Biochemist: An isoleucine in a loop of leucine-rich repeat-containing protein 7 offers our nanobody a greasy foothold.

The target sequence is MTTKRKIIGRLVPCRCFRAEEEVISVLDYSHCSLQHVPKEVYSFERSLEELYLDANQIDELPKPLFGCQALRKLSVPDNDLSSLPTTIASLVNLRELDISKNGKHSTCECRA

The starting nanobody, numbered sequentially, is EVQLVESGGGLVQAGGSLRLSCVASGITLGNSLLAWYRQPPGNERDWVATIQGDVTFYADSVKGRFTVSRDNAKNTLYLQMNSLEPEDTATYYCWDFPGNIWGQGTLVTVSS

Structure prediction before any mutation:
């Protein structure tokens, strides 16, 4: 598994952009305490093939995610998903989907 | 040829129970991700339940009342529906992730 890091402009000076020339095909946000799928994911909708969101607190897969038509692998285990929208079927290239450990209401470290 | 066939739908009184079956042919269901969706009359298809391996995952509206399971010997996905309410009236579809295939649907009508 190859982990690709996106550049968050605020933390990395202007060299961080690796420009639109760079094709980002893998994004790994595992263990990032996310409550939402990061908006930056959608900037790569034409090239993104693998997305890892393991072990966050994401409660929905939003509509823009289903515009990532090149997506072959979507990993969202150990999150707080409350639905799997029918639009998941529109990702016709998707070959690996992991949504295990969702809906079990695991007690996270957060104050409920 | 891969095919999913739902059955077990029918008319039932509120508070009653039904067990839906989704029989697969041309593919082995195994531990793959499988799901049930439903389409209420005049509405869009909504997610109901998913099973992936031994892990199950339910929409909030059916949690505690519906149970998804599979029998690999019969290559069949089940949905046990208890404490049925009129709002559960819908055509129920099974979906097989690896094949990205829908069944034809089975109608469940819950009368008050």
């Amino acid at each position: 598994m190859t982990t690709k890091r996106k550049i968050i402009g605020r933390l990395v000076p202007c060299r961080c952009f690796r420009a639109e020339e760079e094709v980002i095909s893998v994004l790994d946000y595992s263990h990032c305490s996310l409550q939402h799928v990061p908006k930056e994911v959608y900037s790569f909708e034409r090239s993104l093939e693998e997305l890892y969101l393991d072990a966050n607190q994401i409660d929905e897969l939003p509509k823009p995610l289903f515009g990532c038509q090149a997506l072959r692998k979507l990993s969202v285990p150990d999150n707080d998903l409350s639905s799997l929208p029918t639009t998941i079927a529109s990702l016709v290239n998707l070959r690996e989907l992991d949504i295990s450990k969702n809906g079990k209401h695991s007690t996270c470290e957060c104050r409920a | 040829e891969v095919q999913l066939v739902e059955s077990g739908g029918g008319l039932v009184q509120a508070g009653g129970s039904l067990r839906l079956s989704c029989v697969a042919s041309g593919i082995t269901l195994g531990n793959s991700l499988l799901a049930w969706y439903r389409q209420p009359p005049g509405n869009e298809r909504d997610w109901v339940a998913t099973i992936q391996g031994d892990v199950t995952f339910y929409a909030d509206s059916v949690k505690g009342r519906f149970t998804v399971s599979r029998d690999n010997a019969k290559n069949t996905l089940y949905l046990q529906m208890n404490s049925l309410e009129p709002e559960d009236t819908a055509t129920y579809y099974c979906w097989d992730f690896p094949g990205n295939i829908w069944g034809q649907g089975t109608l469940v009508t819950v009368s008050s």

What holds them together?

Structural biologist: Every structure and outcome here is a computed prediction, not a measurement. That isoleucine, target I99, meets binder L33, T50 and F57, while Q52 hydrogen-bonds to its backbone. The binder's framework covers target S82 to T86, and CDR3 reaches target I88, A89 and L94 to L97.

Biochemist: What do T56Q in CDR2 and F97W in CDR3 do?

Structural biologist: The design badly underperforms in silico. T56 has no stable contact, but F97 lies against target L94, R95, E96 and L97. Tryptophan may be too bulky there, though the variant has no reliable pose to inspect.

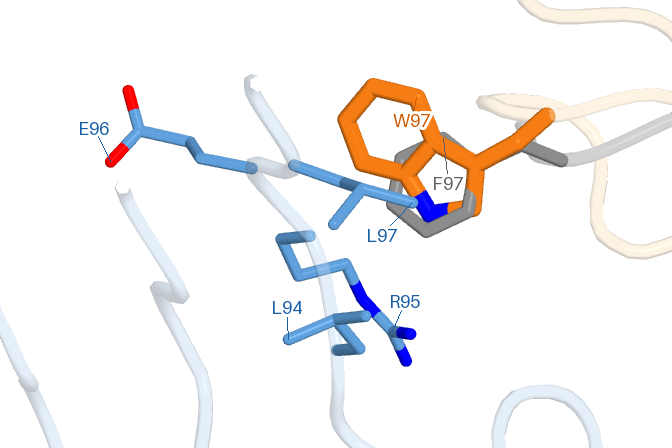
F97W beside target L94 to L97, with the old side chain gray, the new one orange and target residues blue. Dashes in these pictures mark polar contacts in a single prediction; a bond that most other predictions lack is treated as absent in the text.

Biochemist: And T50R, F57E and F97N?

Structural biologist: Together they underperform by a wide margin, with no dependable pose. Binder T50 and F57 both touch target I99, and F57 also spans L81, S82, N102 and G103. Charges probably suit that partly nonpolar surface poorly, and F97N removes another hydrophobic ring.

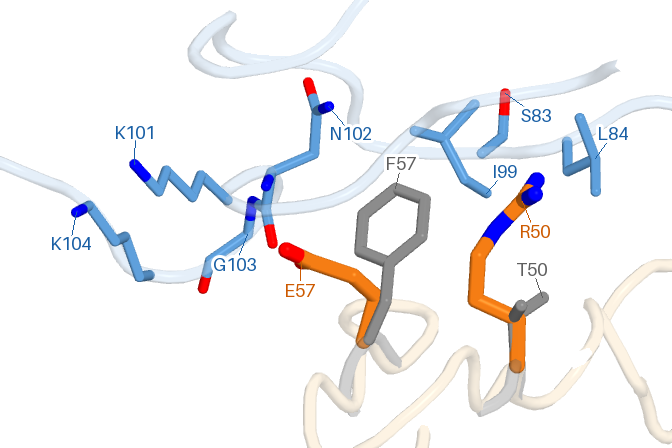
F57E and T50R overlaid on the earlier pose, near target L84, I99 and K101 to K104.

Biochemist: What about W95L with F97N, both in CDR3?

Structural biologist: This pair plainly underperforms, and its placement is uncertain. Binder W95 rests on target I88 and A89 in a short helix. Leucine offers less surface, while asparagine is a polar partner for the target leucines beside F97. Either could matter.

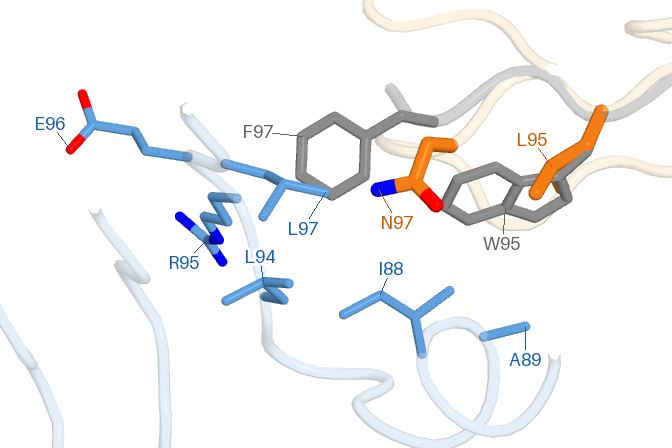
F97N and W95L overlaid on the earlier pose, with target I88, A89 and L94 to L97.

Biochemist: How do T50H and A59S in CDR2 fare with N100G in CDR3?

Structural biologist: They heavily underperform in silico, leaving the pose unresolved. Histidine may crowd target I99, and glycine lacks the amide of N100, which hydrogen-bonds to the target A89 backbone. Binder A59 only grazes target S82.

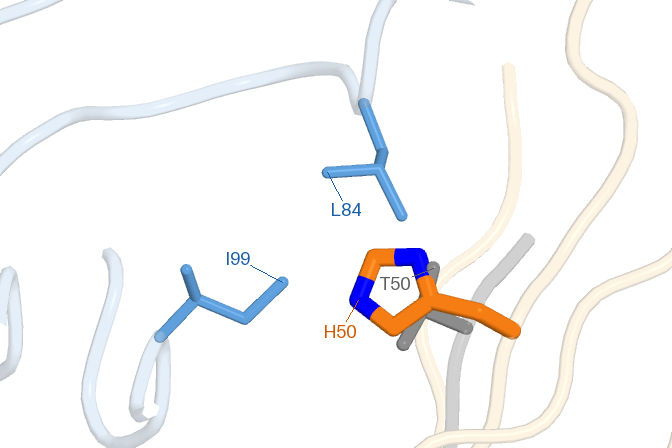
T50H beside target L84 and I99.

Biochemist: Suppose we combine F97L and N100T.

Structural biologist: The result severely underperforms, and no convincing complex emerges. Leucine keeps binder position 97 hydrophobic, while the shorter threonine might not reach the target A89 backbone. This design alone cannot separate their effects.

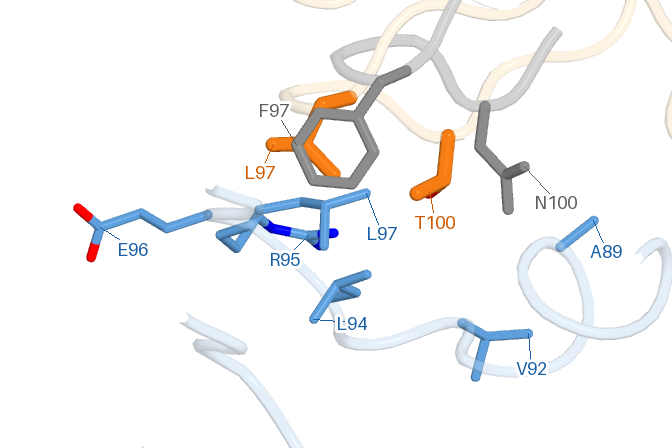
F97L and N100T near target A89, V92 and L94 to L97.

Biochemist: And F97L with V55Y in CDR2?

Structural biologist: That greatly outperforms the start in silico and becomes the parent sequence. Binder V55 touches target S100, whereas Y55 also reaches K101. Binder L97 keeps target L94 and L97 but gives up R95 and E96. Binder P98 now meets R95, and N100 hydrogen-bonds to the target L91 backbone. Tyrosine's reach and leucine's fit may both help. Since F97L is tolerated here, N100T looks the likelier culprit in the previous design.

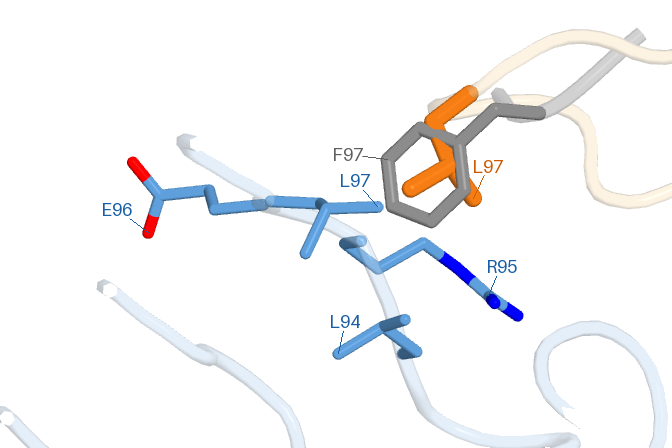
F97L beside target L94, R95, E96 and L97.

Biochemist: From that parent, what do Y55I and L97A give?

Structural biologist: A design that underperforms sharply and cannot be placed with confidence. Both substitutions shrink side chains, so isoleucine probably falls short of target K101, and alanine may leave a gap beside target L94 and L97.

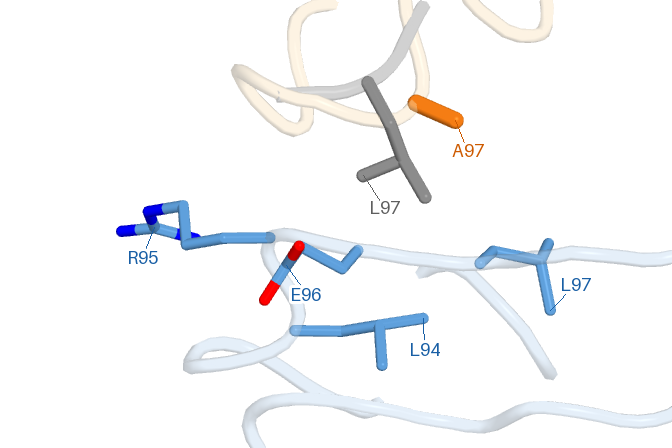
L97A overlaid on the earlier pose, beside target L94 to L97.

Biochemist: What about Y55E, F57S and N100R?

Structural biologist: In silico the trio underperforms by a long way, without a trustworthy pose. It removes the rings lying on target S100, K101 and I99, and puts a long, charged arginine where asparagine bonds to the L91 backbone. Glutamate could in principle pair with target K101, but it does not rescue this combination.

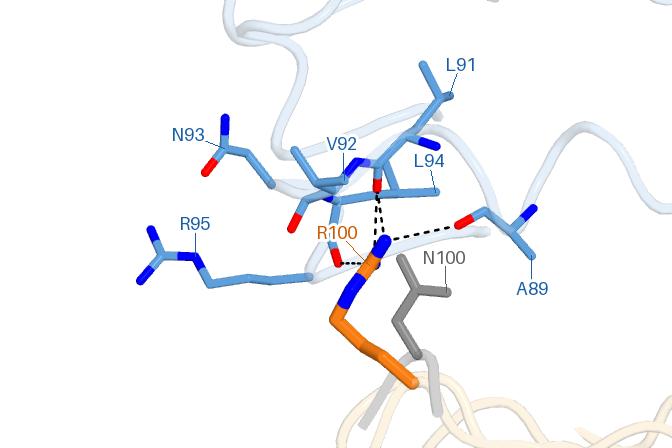
N100R near target A89 and L91 to R95.

Biochemist: How about L33F in CDR1, with T56P and G99D?

Structural biologist: These outperform the parent sequence by a large margin, and all are carried forward. F33 keeps leucine's contacts with target L97 and I99 and adds L84, plausibly filling that hydrophobic patch better. Binder position 56 only brushes the target, at S106 before and N102 now, and neither G99 nor D99 makes a lasting contact. They might shape their loops, so F33 cannot take sole credit.

Elsewhere, target T86 gains a backbone hydrogen bond with binder R45 and contact with W102. Binder L97 reaches target R95, and N100 bonds to the A89 backbone again.

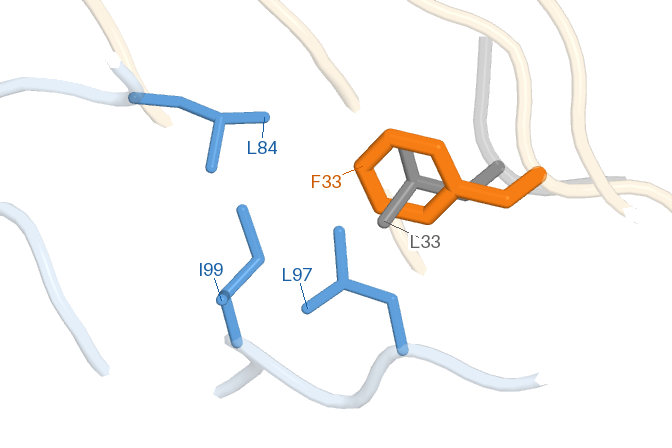
L33F among target L84, L97 and I99.

Biochemist: What happens with Q52K and N100K?

Structural biologist: The lysines strongly underperform the new parent, and the pose becomes uncertain. Binder Q52 hydrogen-bonds to the backbone of target L97, I99 and S100, as N100 does at A89. An amide both donates and accepts hydrogen bonds, whereas lysine only donates and is costly to bury, which may explain the loss.

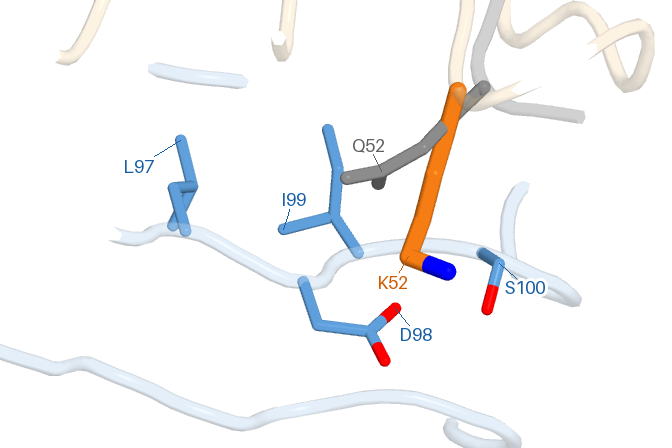
Q52K overlaid on the earlier pose, beside target L97 to S100.

Biochemist: And F33W, Y58G and N100L?

Structural biologist: That design underperforms drastically, with no credible pose. Tryptophan may overfill the space among target L84, L97 and I99, and leucine's side chain cannot hydrogen-bond to A89. Binder Y58 merely skims target S82, though glycine could loosen the nanobody locally.

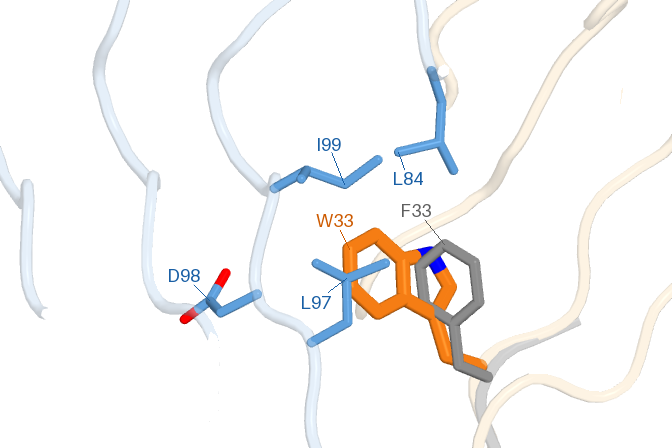
F33W overlaid on the earlier pose, near target L84 and L97 to I99.

Biochemist: What does Y55F do alongside N100G?

Structural biologist: The pair underperforms the parent sequence substantially in silico. F55 no longer holds target S100 and K101, G100 loses A89, and target T86 loses its hydrogen bond with binder R45 and its contact with W102. Tyrosine's hydroxyl may matter, but losing the asparagine could also shift the whole interface.

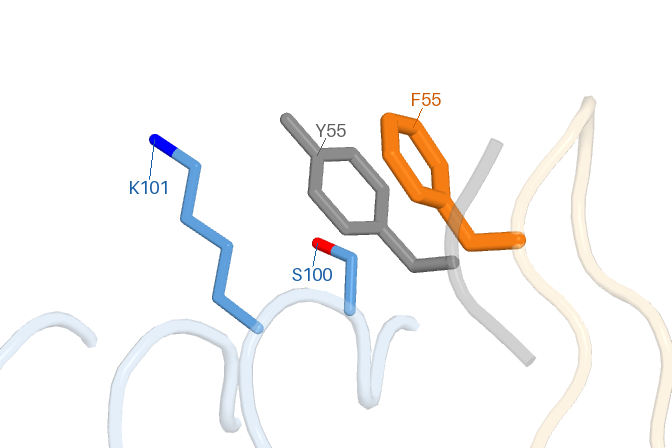
Y55F beside target S100 and K101.

Biochemist: Suppose L97F restores the original ring, together with N100I.

Structural biologist: By a wide margin, it underperforms. Binder F97 touches target L94 and L97 but loses R95. I100 lies against target A89 and V92 without the hydrogen bond, and the same R45 and W102 interactions with target T86 disappear. Added nonpolar contact apparently does not make up for these losses.

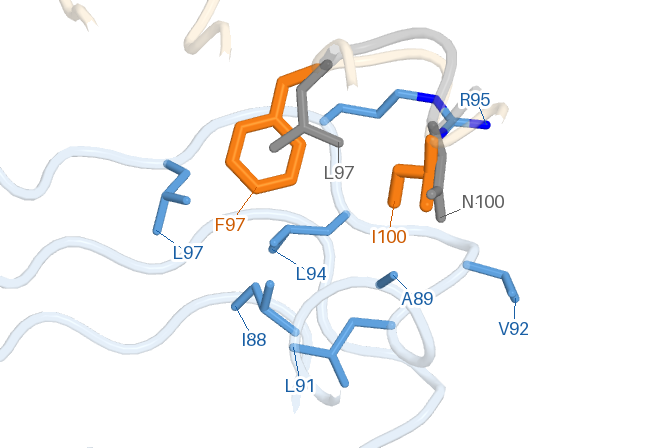
L97F and N100I near target I88, A89, V92, L94 and L97.

Biochemist: What of T50R, P98M and N100F?

Structural biologist: They underperform heavily, and no firm pose is found. Arginine brings charge near target I99, which T50 now scarcely touches. Methionine replaces the rigid proline resting on target R95, and phenylalanine removes the amide at A89. Any of these could be responsible.

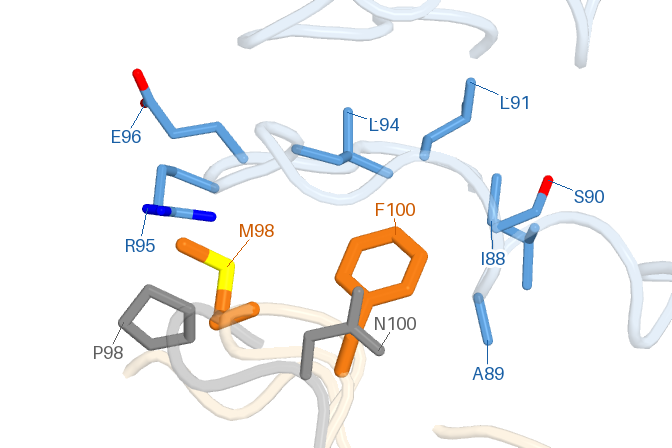
N100F and P98M overlaid on the earlier pose, near target I88 to L91 and L94 to E96.

Biochemist: And F33W with L97Y?

Structural biologist: In silico this underperforms severely too, with its placement unresolved. Binder F33 and L97 both touch target L97, so enlarging both may crowd that leucine. Tyrosine also brings a hydroxyl into a largely hydrophobic patch.

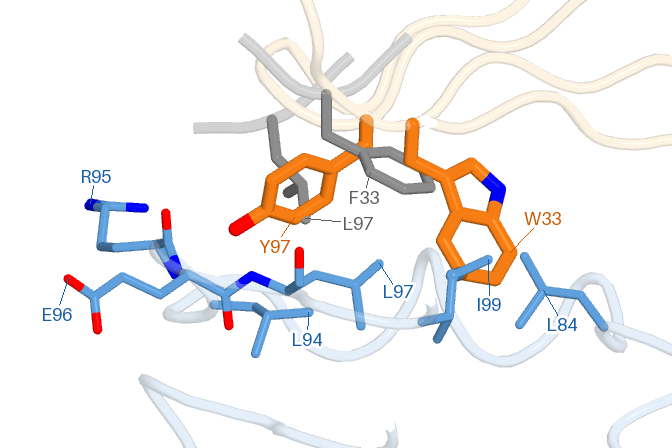
L97Y and F33W near target L84, L94 to L97 and I99.

Biochemist: What comes of F33N, F57V and W95A?

Structural biologist: The design underperforms by a great deal and has no reliable pose. It strips the rings covering target L84, L97 and I99, the stretch from L81 to S83, and the helix at I88 and A89. The smaller replacements probably bury too little surface.

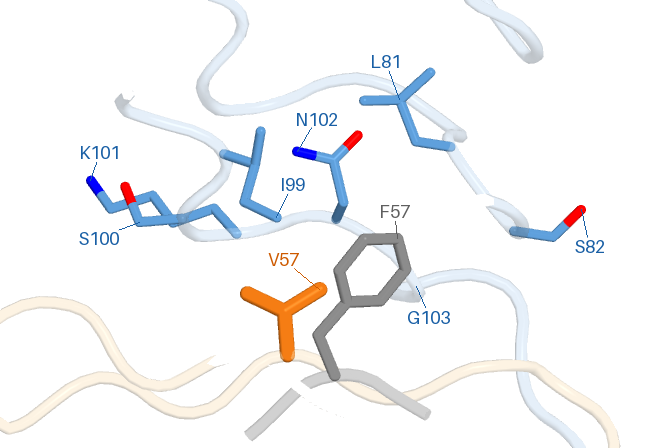
F57V near target L81, S82 and I99 to G103.

Biochemist: Which design is best overall, and what does this target want?

Structural biologist: The one carrying L33F, V55Y, T56P, F97L and G99D. It far outperforms the start in silico, with a confidently predicted interface.

Its sequence is EVQLVESGGGLVQAGGSLRLSCVASGITLGNSFLAWYRQPPGNERDWVATIQGDYPFYADSVKGRFTVSRDNAKNTLYLQMNSLEPEDTATYYCWDLPDNIWGQGTLVTVSS

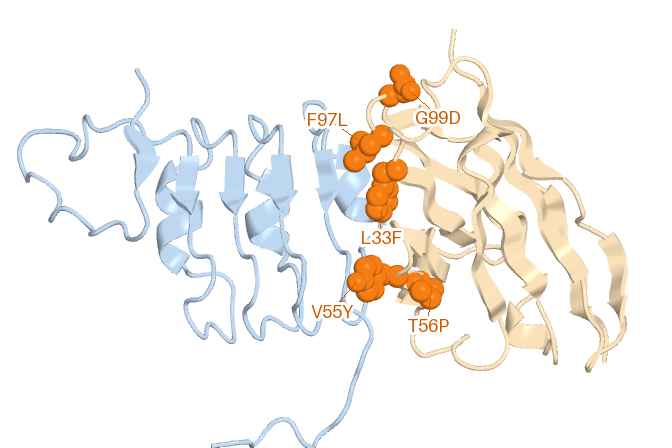
The final complex, with the target pale blue, the binder pale orange and side chains that differ from the start as orange spheres.

Structural biologist: The predictions favor hydrophobic side chains of the appropriate size: binder F33 and F57 around target I99, W95 on I88 and A89, and leucine at binder position 97 against target L94 and L97. Binder Y55 extends to target K101, and P98 meets R95. The framework's Y37, R45, W47 and W102 cover target S83, L84 and T86.

They also favor neutral amides facing the target backbone, at binder Q52 and N100. Every design that replaces N100 underperforms. They argue against tryptophan at binder position 33, bulky rings at 97, large polar side chains at 50, and small or charged replacements for the interface aromatics. Since the substitutions always come in groups, each of these preferences remains an inference.